# Substitutions in a minibinder against an archaeal thioredoxin-like fold protein

The site on this archaeal protein with a thioredoxin-like fold posed a mixed chemical problem. Hydrophobic side chains lay among acidic and basic ones, beside loops with exposed backbone, so a binder had to cover nonpolar surface while accommodating charges and hydrogen-bonding groups. All structures and binding outcomes described here were computed, and none was measured.

Target sequence: MHNAKISSHRLPHVPHRLELFISNCPLCRKTRAMIELGKCAGCSFTIHDLSKNFYAVEELVKKYQIRSVPTLIIDGKIKIEGVPTFTFICDENLYRILEEKYAFNP

Starting binder sequence: MEEKIIEILFDLGFGNEDDFYIFLRYFFRHIQKKEKEKGKKIDYHFEYDKKGKIKFIFENMEKKEAKKILKESKKELEKIQ

In silico complex, binder last:
């Protein structure tokens, strides 16, 4: 019997691109840990550390108008500033709610 | 043990958001220099209000040192205006 549980568990329908902008701070470390625990396997997660190589991220910082850290950008169209006040568990209902609340035009 | 948290509301003085990003460039350079001198990382974060004011939170840095870095970074920005 083929184990369908493995093939159906955590299958992404739509992979999401997660980008977290941080500095060296406890709030940023908390936010990073939250996202690492809640993201699904098909999503990409990139850390943009402004404190390590600002030159390398400056164009993205300008593009997304990053005004505070931590800030999470999802799919280039959702911007969440500060430590998220919601539980980050990757499912499509979460992303629909986040798009309704936090959509932005870069 | 209680961590000392320093909050500074810094007036950058400009309405142009591009100036904020240039200011950050100098700020991170100065912070990295101070980290080298101390041999330790400095904990900080910020929030820009889009009107020329930045709230900085520092956790392992004295207020006088933090203010000096912010003022020096603003002076660097002013030299290129």
């Amino acid at each position: 019997m083929h184990n369908a549980k493995i093939s159906s568990h955590r299958l992404p329908h739509v992979p999401h691109r997660l980008e977290l902008f941080i500095s060296n701070c406890p709030l940023c470390r908390k936010t990073r840990a939250m996202i690492e625990l809640g993201k699904c396997a098909g999503c990409s997660f990139t850390i943009h550390d402004l404190s390590k190589n600002f030159y390398a991220v400056e164009e993205l910082v300008k593009k997304y108008q990053i005004r505070s850290v931590p800030t999470l950008i999802i799919d280039g169209k959702i911007k969440i500033e500060g430590v998220p006040t919601f539980t980050f568990i990757c499912d499509e209902n979460l992303y629909r709610i986040l798009e309704e609340k936090y959509a932005f035009n870069p | 043990m209680e961590e000392k948290i320093i909050e500074i509301l810094f007036d950058l003085g400009f309405g142009n958001e591009d100036d904020f990003y240039i200011f950050l460039r100098y700020f991170f350079r100065h912070i990295q220099k101070k980290e080298k001198e101390k041999g330790k990382k400095i904990d900080y974060h910020f929030e820009y209000d889009k009107k020329g004011k930045i709230k900085f939170i520092f956790e392992n840095m004295e207020k006088k040192e933090a203010k000096k870095i912010l003022k020096e970074s603003k002076k660097e920005l002013e030299k290129i205006q």

The 81-residue starting design laid its first helix against the target's helical surface around Phe54, while its second strand hydrogen-bonded to the backbone of target Asn24, Arg67 and Val69. Each mutant was made from the best design so far and compared with it. All substitutions were in the binder.

## Tyr21 to Phe

Tyr21, in the first helix, rested against target Val61 and Lys62. With Phe there, the predicted grip on the target was looser, and the mutant was dropped. The ring kept those contacts and reached target Gln65, although binder Glu17 no longer lay against target Arg67. The missing hydroxyl may have suited this partly polar surface.

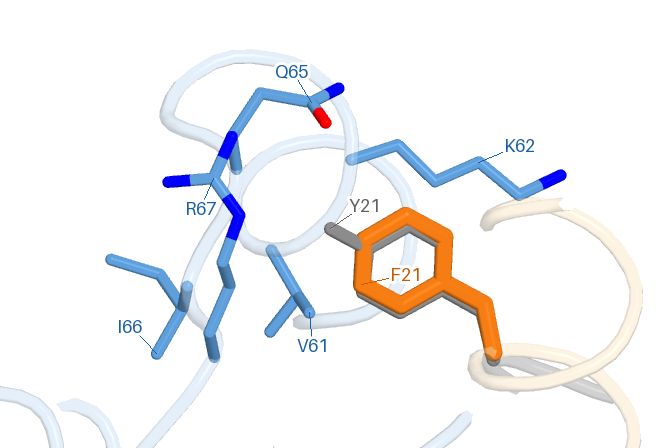
Tyr21 to Phe near target Val61, Lys62 and Gln65, with the old side chain in gray, the new one in orange and target residues in blue. In every panel, a dashed line is a polar contact in that particular model; some don't hold up in repeat predictions, and the text doesn't count them.

## Tyr21 to Lys

Lys next replaced the ring that covered target Val61 and Lys62. This mutant was predicted to bind far worse than the starting design. Lys21 left Val61 for target Phe54 and Glu58, forming a salt bridge with target Glu59 while lying near the like charge of Lys62. The ion pair apparently could not compensate for losing a broad, flat side chain.

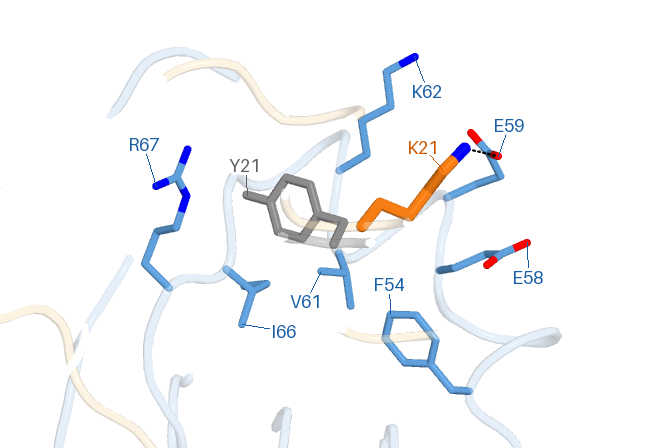
Tyr21 to Lys, with target Phe54, Glu58, Glu59, Val61 and Lys62.

## Lys41 to Thr and His45 to Val

Lys41, in a loop, grazed target Asn24, and His45, on the second strand, lay against target Cys25 and Leu27. After both substitutions the modelled interface was less stable, and neither was kept. Thr41 hydrogen-bonded to Asn24, while Val45 retained Cys25 but lost Leu27. Valine may have been too short, although the two effects could not be separated.

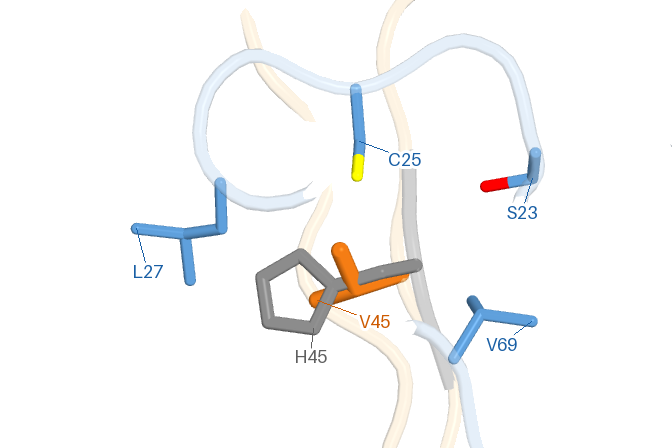
His45 to Val, with target Cys25 and Leu27.

## Phe20 to Val and Lys41 to Ser

Phe20, in the first helix, made only glancing contact with target Ile66 and Arg67, as Lys41 did with target Asn24. The double mutant's computed hold on the target was far looser. It could not be placed reliably, so there were no new contacts to interpret and no way to apportion the loss from this mutant alone.

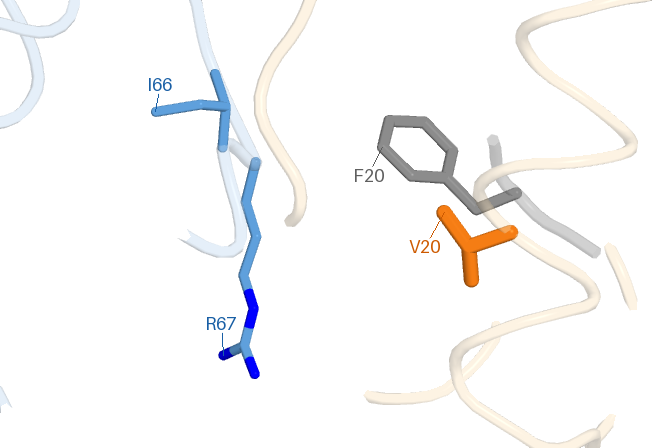
Phe20 to Val, with target Ile66 and Arg67.

## Glu17 to Asp

Glu17, in the first helix, leaned on target Arg67 and formed a salt bridge with it. The Asp mutant was predicted to bind about equally well and was not adopted. The shorter acid lost the packing but kept the bridge, while binder Tyr21 and Arg29 gained hydrogen bonds to the target's Ile66 backbone and Tyr55, respectively. Charge seemed to matter more than length here.

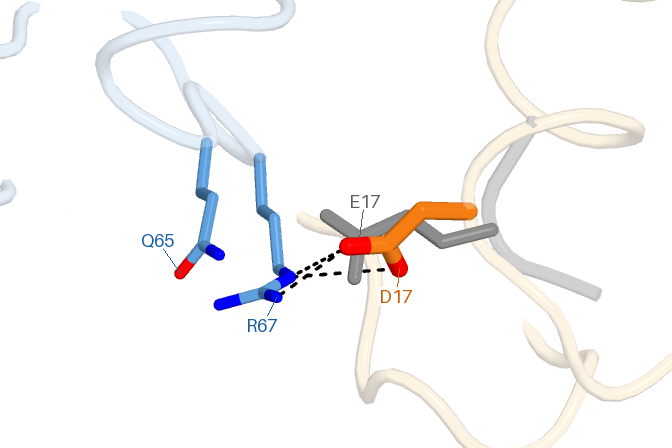
Glu17 to Asp, with target Gln65 and Arg67.

## Phe46 to His

Phe46, on the second strand, nestled among target Leu50, Arg67, Ser68 and Val69, and paired its backbone with that of Val69. With His, the predicted interface was far less stable, and no dependable binding arrangement emerged. A smaller, more polar ring probably suited the hydrophobic surface of Leu50 and Val69 poorly.

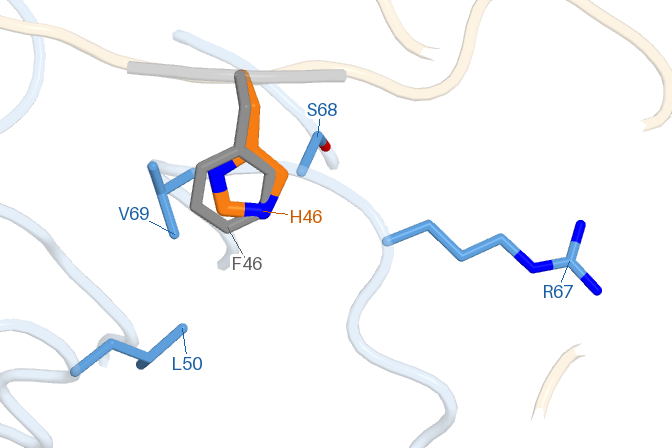
Phe46 to His, with target Leu50, Arg67, Ser68 and Val69.

## Tyr21 to Met

Met offered a flexible, nonpolar replacement for the tyrosine against target Val61 and Lys62. The mutant's predicted grip was far looser. Met21 touched the same residues, so its own contacts did not explain the loss. Nearby, binder Glu17 shifted its packing from target Arg67 to Gln65, and binder Asp18 formed a salt bridge with Lys62, suggesting that the helix sat differently.

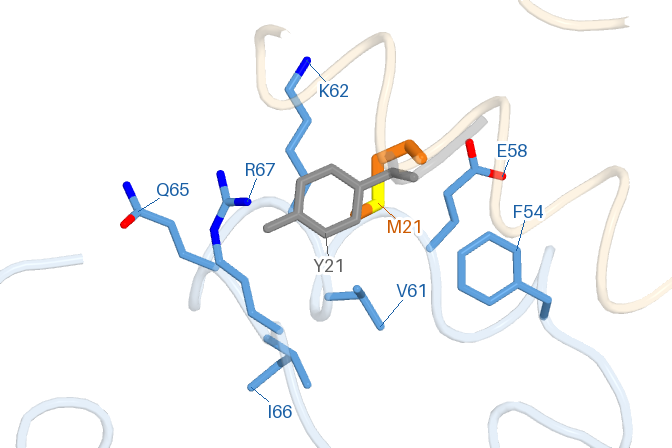
Tyr21 to Met, with target Val61, Lys62, Gln65 and Arg67.

## Phe20 to Ser

Phe20, which only brushed target Ile66 and Arg67, was now changed alone. Against the starting design, the Ser mutant was expected to bind far worse, and its position on the target was uncertain. Such slight contacts hardly accounted for this. The ring may instead have supported the binder's own fold, which would also fit the mutant carrying Val20.

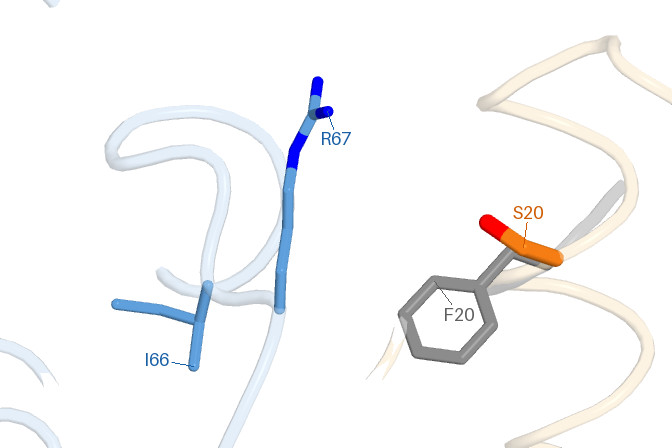
Phe20 to Ser, with target Ile66 and Arg67.

## Leu24 to Val

Leu24, in the first helix, pressed against target Phe54. Valine left the modelled interface far less stable, with no trustworthy placement of the binder. Being shorter and branched close to the backbone, it may have fitted poorly against the ring, and it is also less favorable in a helix.

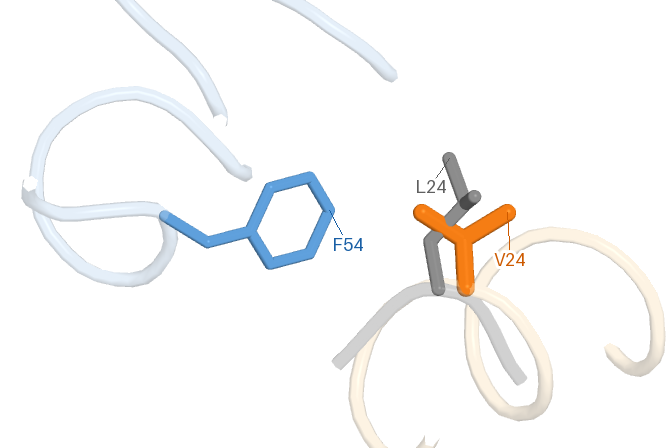
Leu24 to Val, with target Phe54.

## His45 to Arg

Arg replaced the strand histidine that touched target Cys25 and Leu27. The predicted grip was tighter, and this mutant became the best design so far. Arg45 contacted the same residues and formed no salt bridge with the target, so the contacts left the gain unexplained. Its long aliphatic stem may have covered them better while leaving the charge exposed to water.

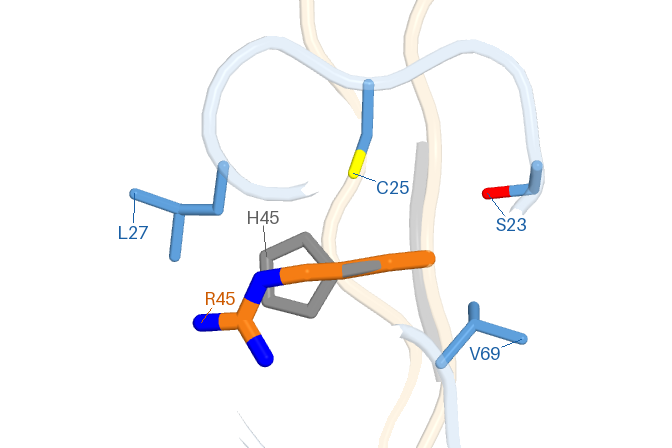
His45 to Arg, with target Cys25 and Leu27.

## Glu17 to Val and Glu35 to Thr

In the first helix, Glu17 formed its salt bridge with target Arg67, whereas Glu35 scarcely reached target Asn24. Versus the Arg45 design, the double mutant was predicted to bind worse and was discarded. Neither new residue held a steady target contact, and binder Phe20 lost the packing it had acquired against Arg67. Loss of the salt bridge was a plausible cause, though it was not tested alone.

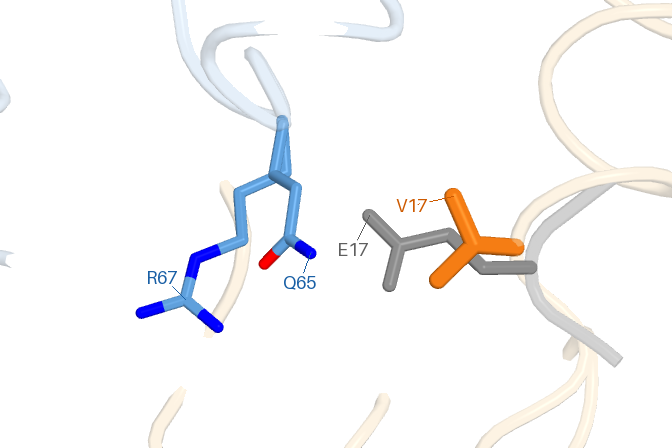
Glu17 to Val, with target Gln65 and Arg67.

## Phe46 to Ser

Ser removed the ring that sat among target Leu50, Arg67, Ser68 and Val69. The computed interface was far less stable, and the binder found no reliable position. Like His, Ser could in principle still pair its backbone with Val69, so both results suggested that the hydrophobic side chain anchored the strand.

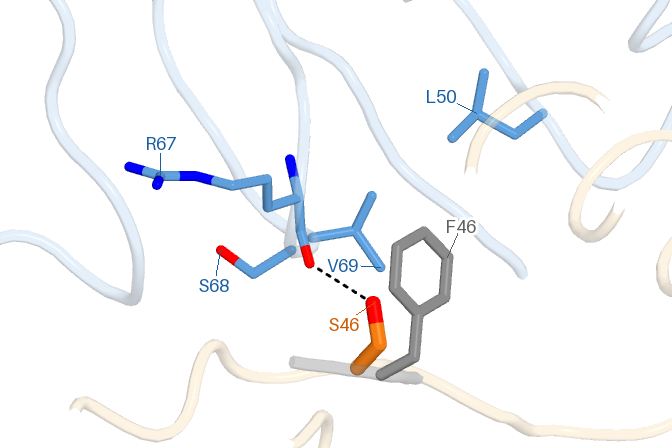
Phe46 to Ser, with target Leu50, Arg67, Ser68 and Val69.

## Leu24 to Trp

Trp introduced a much larger side chain where Leu24 met target Phe54. This mutant's predicted hold was far looser, and how it would sit on the target was unclear. The indole may have crowded the interface. Together with the Val mutant, this suggested a space closely matched to leucine.

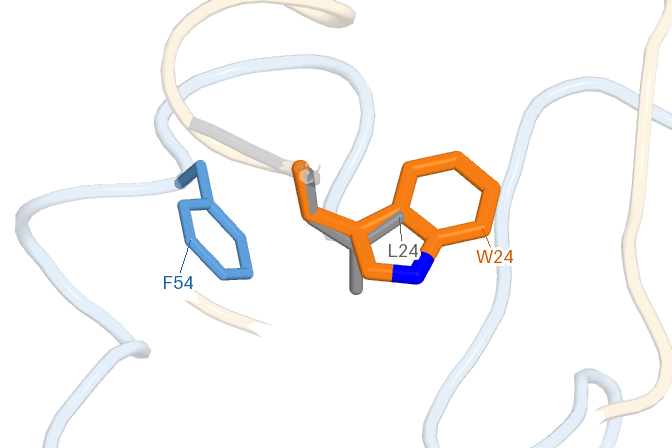
Leu24 to Trp near target Phe54, with the mutant laid onto the earlier design's pose.

## Ile42 to Leu and Asp43 to Glu

Both positions lay in the loop before the second strand. Ile42 hydrogen-bonded through its backbone to target Asn24. Asp43 also bonded to Asn24, touched target Cys25 and Pro26, and formed a salt bridge with target Arg29. The double mutant was predicted to bind better than the Arg45 design and became the best design so far.

Leu42 kept the backbone bond. Glu43 kept the salt bridge and rested against Asn24, but gave up its hydrogen bond and the Cys25 and Pro26 contacts. The longer acid may have reached Arg29 more comfortably, although neither substitution could be credited alone.

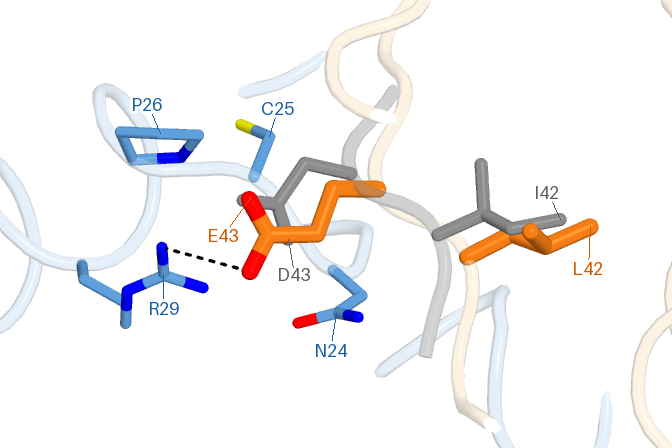
Ile42 to Leu and Asp43 to Glu, with target Asn24, Cys25, Pro26 and Arg29.

## Tyr21 to Arg and Lys50 to Ser

Tyr21 still covered target Val61 and Lys62, and Lys50, in the loop after the strand, lay against the like-charged target Arg67. With both replaced, the modelled interface was about as stable as before, and the pair was not kept. Arg21 retained tyrosine's contacts and added a salt bridge to target Glu58, despite the nearby charge of Lys62. Ser50 hydrogen-bonded to Arg67. Arginine's flat, polar end may have partly replaced the ring, or Ser50 may have offset a loss.

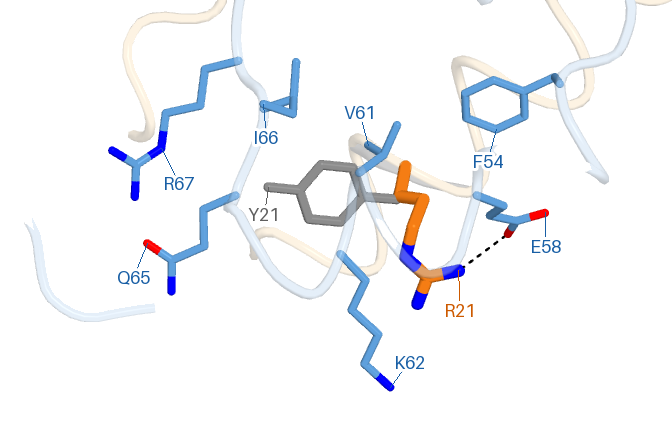
Tyr21 to Arg, with target Glu58, Val61 and Lys62.

## Lys50 to Tyr

Lys50 was then changed alone, removing the positive charge that lay beside target Arg67. The Tyr mutant's predicted grip was looser. Tyr50 stayed against Arg67 and gained a hydrogen bond to target Glu81, so the contacts offered no explanation. Relieving the apparent repulsion was evidently not enough.

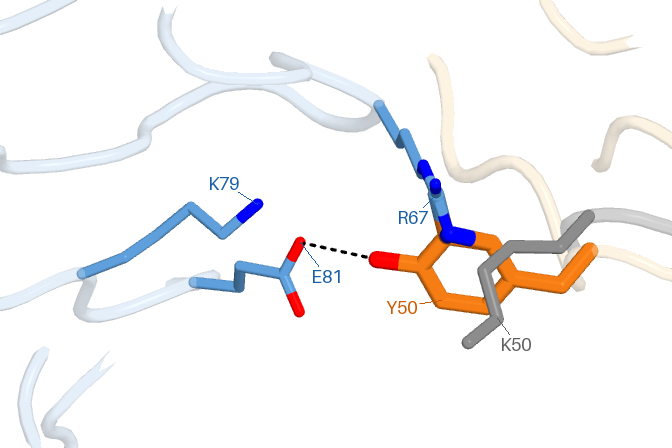
Lys50 to Tyr, with target Arg67, Lys79 and Glu81.

## Tyr21 to Arg and Lys50 to Glu

Arg again replaced the tyrosine on target Val61 and Lys62, this time with an acid replacing the lysine beside target Arg67. Versus the best design so far, this mutant was expected to bind worse. Arg21 formed a salt bridge with target Glu58 but exchanged Val61 for target Phe54, and Glu50 hardly reached Arg67. Alongside Arg21, Glu therefore appeared less suitable than Ser, perhaps because the possible ion pair never formed.

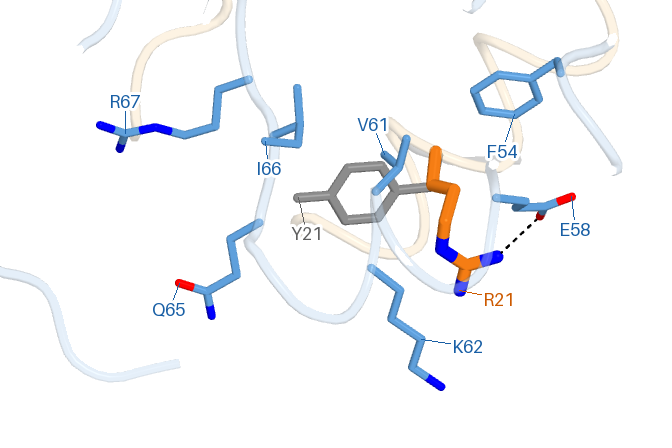
Tyr21 to Arg in the mutant carrying Glu50, with target Phe54, Glu58, Val61 and Lys62.

## Gln32 to Lys

Gln32, in the first helix, by now only skimmed target Ser51 and Lys52. With Lys, the predicted interface was about as stable as before, and the substitution was not retained. Lys32 hydrogen-bonded to the backbone of both residues, while binder Arg25 lost contact with target Tyr55. Bonds at this edge may have gained little over bonds to water.

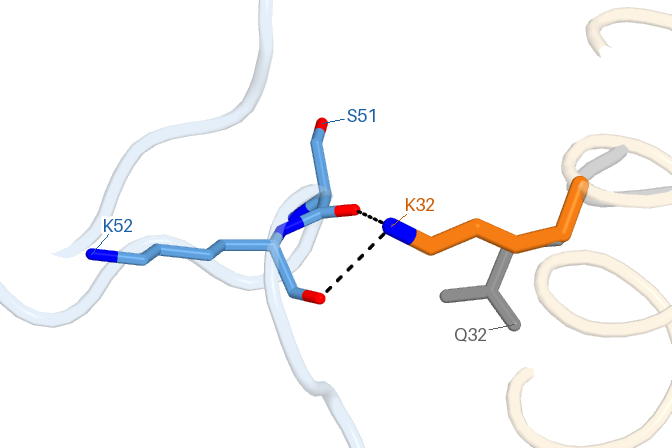
Gln32 to Lys, with target Ser51 and Lys52.

## Glu47 to Trp and Tyr48 to Gln

On the second strand, Glu47 touched target Ser68, and Tyr48 lay against target Arg67 and paired with its backbone. The double mutant's computed grip was essentially unchanged, and it was not adopted. Trp47 extended to target Glu81 and Gly82, while Gln48 preserved the pairing and added a backbone bond to Ser68. Binder Phe20 and Lys50 lost contact with Arg67, so gains and losses may have cancelled.

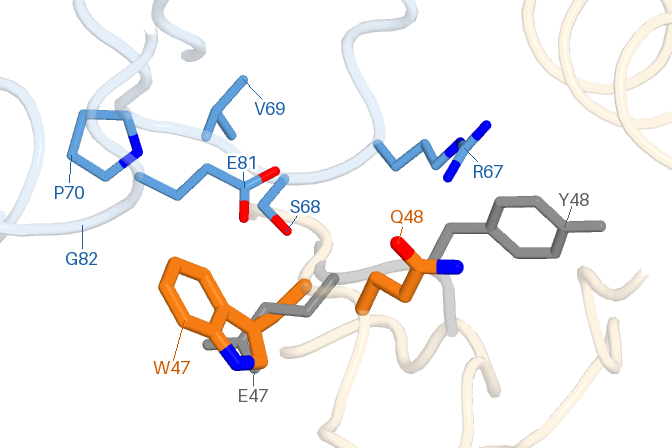
Glu47 to Trp and Tyr48 to Gln, with target Arg67, Ser68, Glu81 and Gly82.

## The final design and what the predictions favored

The best design overall carried Ile42 to Leu, Asp43 to Glu and His45 to Arg. It was predicted to bind better than the starting design, and its interface was modelled with confidence.

Final binder sequence: MEEKIIEILFDLGFGNEDDFYIFLRYFFRHIQKKEKEKGKKLEYRFEYDKKGKIKFIFENMEKKEAKKILKESKKELEKIQ

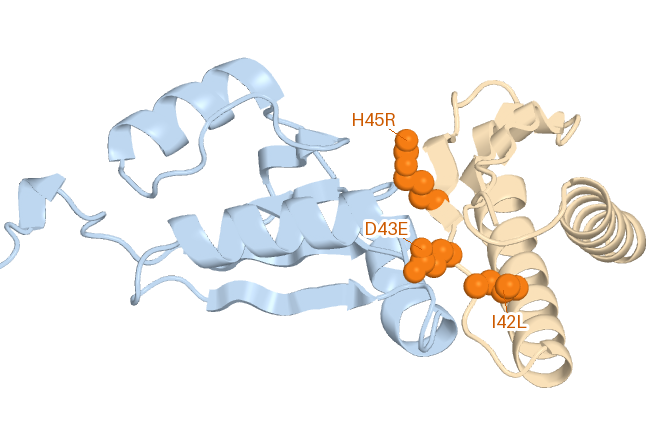
The final complex, with the target in pale blue, the binder in pale orange and the side chains that differ from the start as orange spheres.

The predictions favored a binder with well-fitted hydrophobic residues: Phe46 against target Leu50 and Val69, Leu24 against target Phe54, and Phe20 despite its modest target contact. Binder Phe28 also covered Leu50 and Phe54 but was never varied. Against target Val61 and Lys62, Tyr21 was preferred to Phe, Lys or Met, and Arg matched it only in the company of Ser50.

Around these residues, the favored design kept its backbone bonds to target Asn24, Arg67 and Val69. It placed an acid at position 17 for target Arg67, the Leu42 and Glu43 pair beside target Asn24 and Arg29, and the long side chain of Arg45 over target Cys25 and Leu27. Binder positions 32, 47 and 48 tolerated the substitutions tried.

The predictions argued against smaller or more polar residues at binder positions 20 and 46, and against shrinking or enlarging Leu24. They also gave no support to replacing Lys50 merely to remove a like charge, or to assuming that an added hydrogen bond or salt bridge would strengthen binding.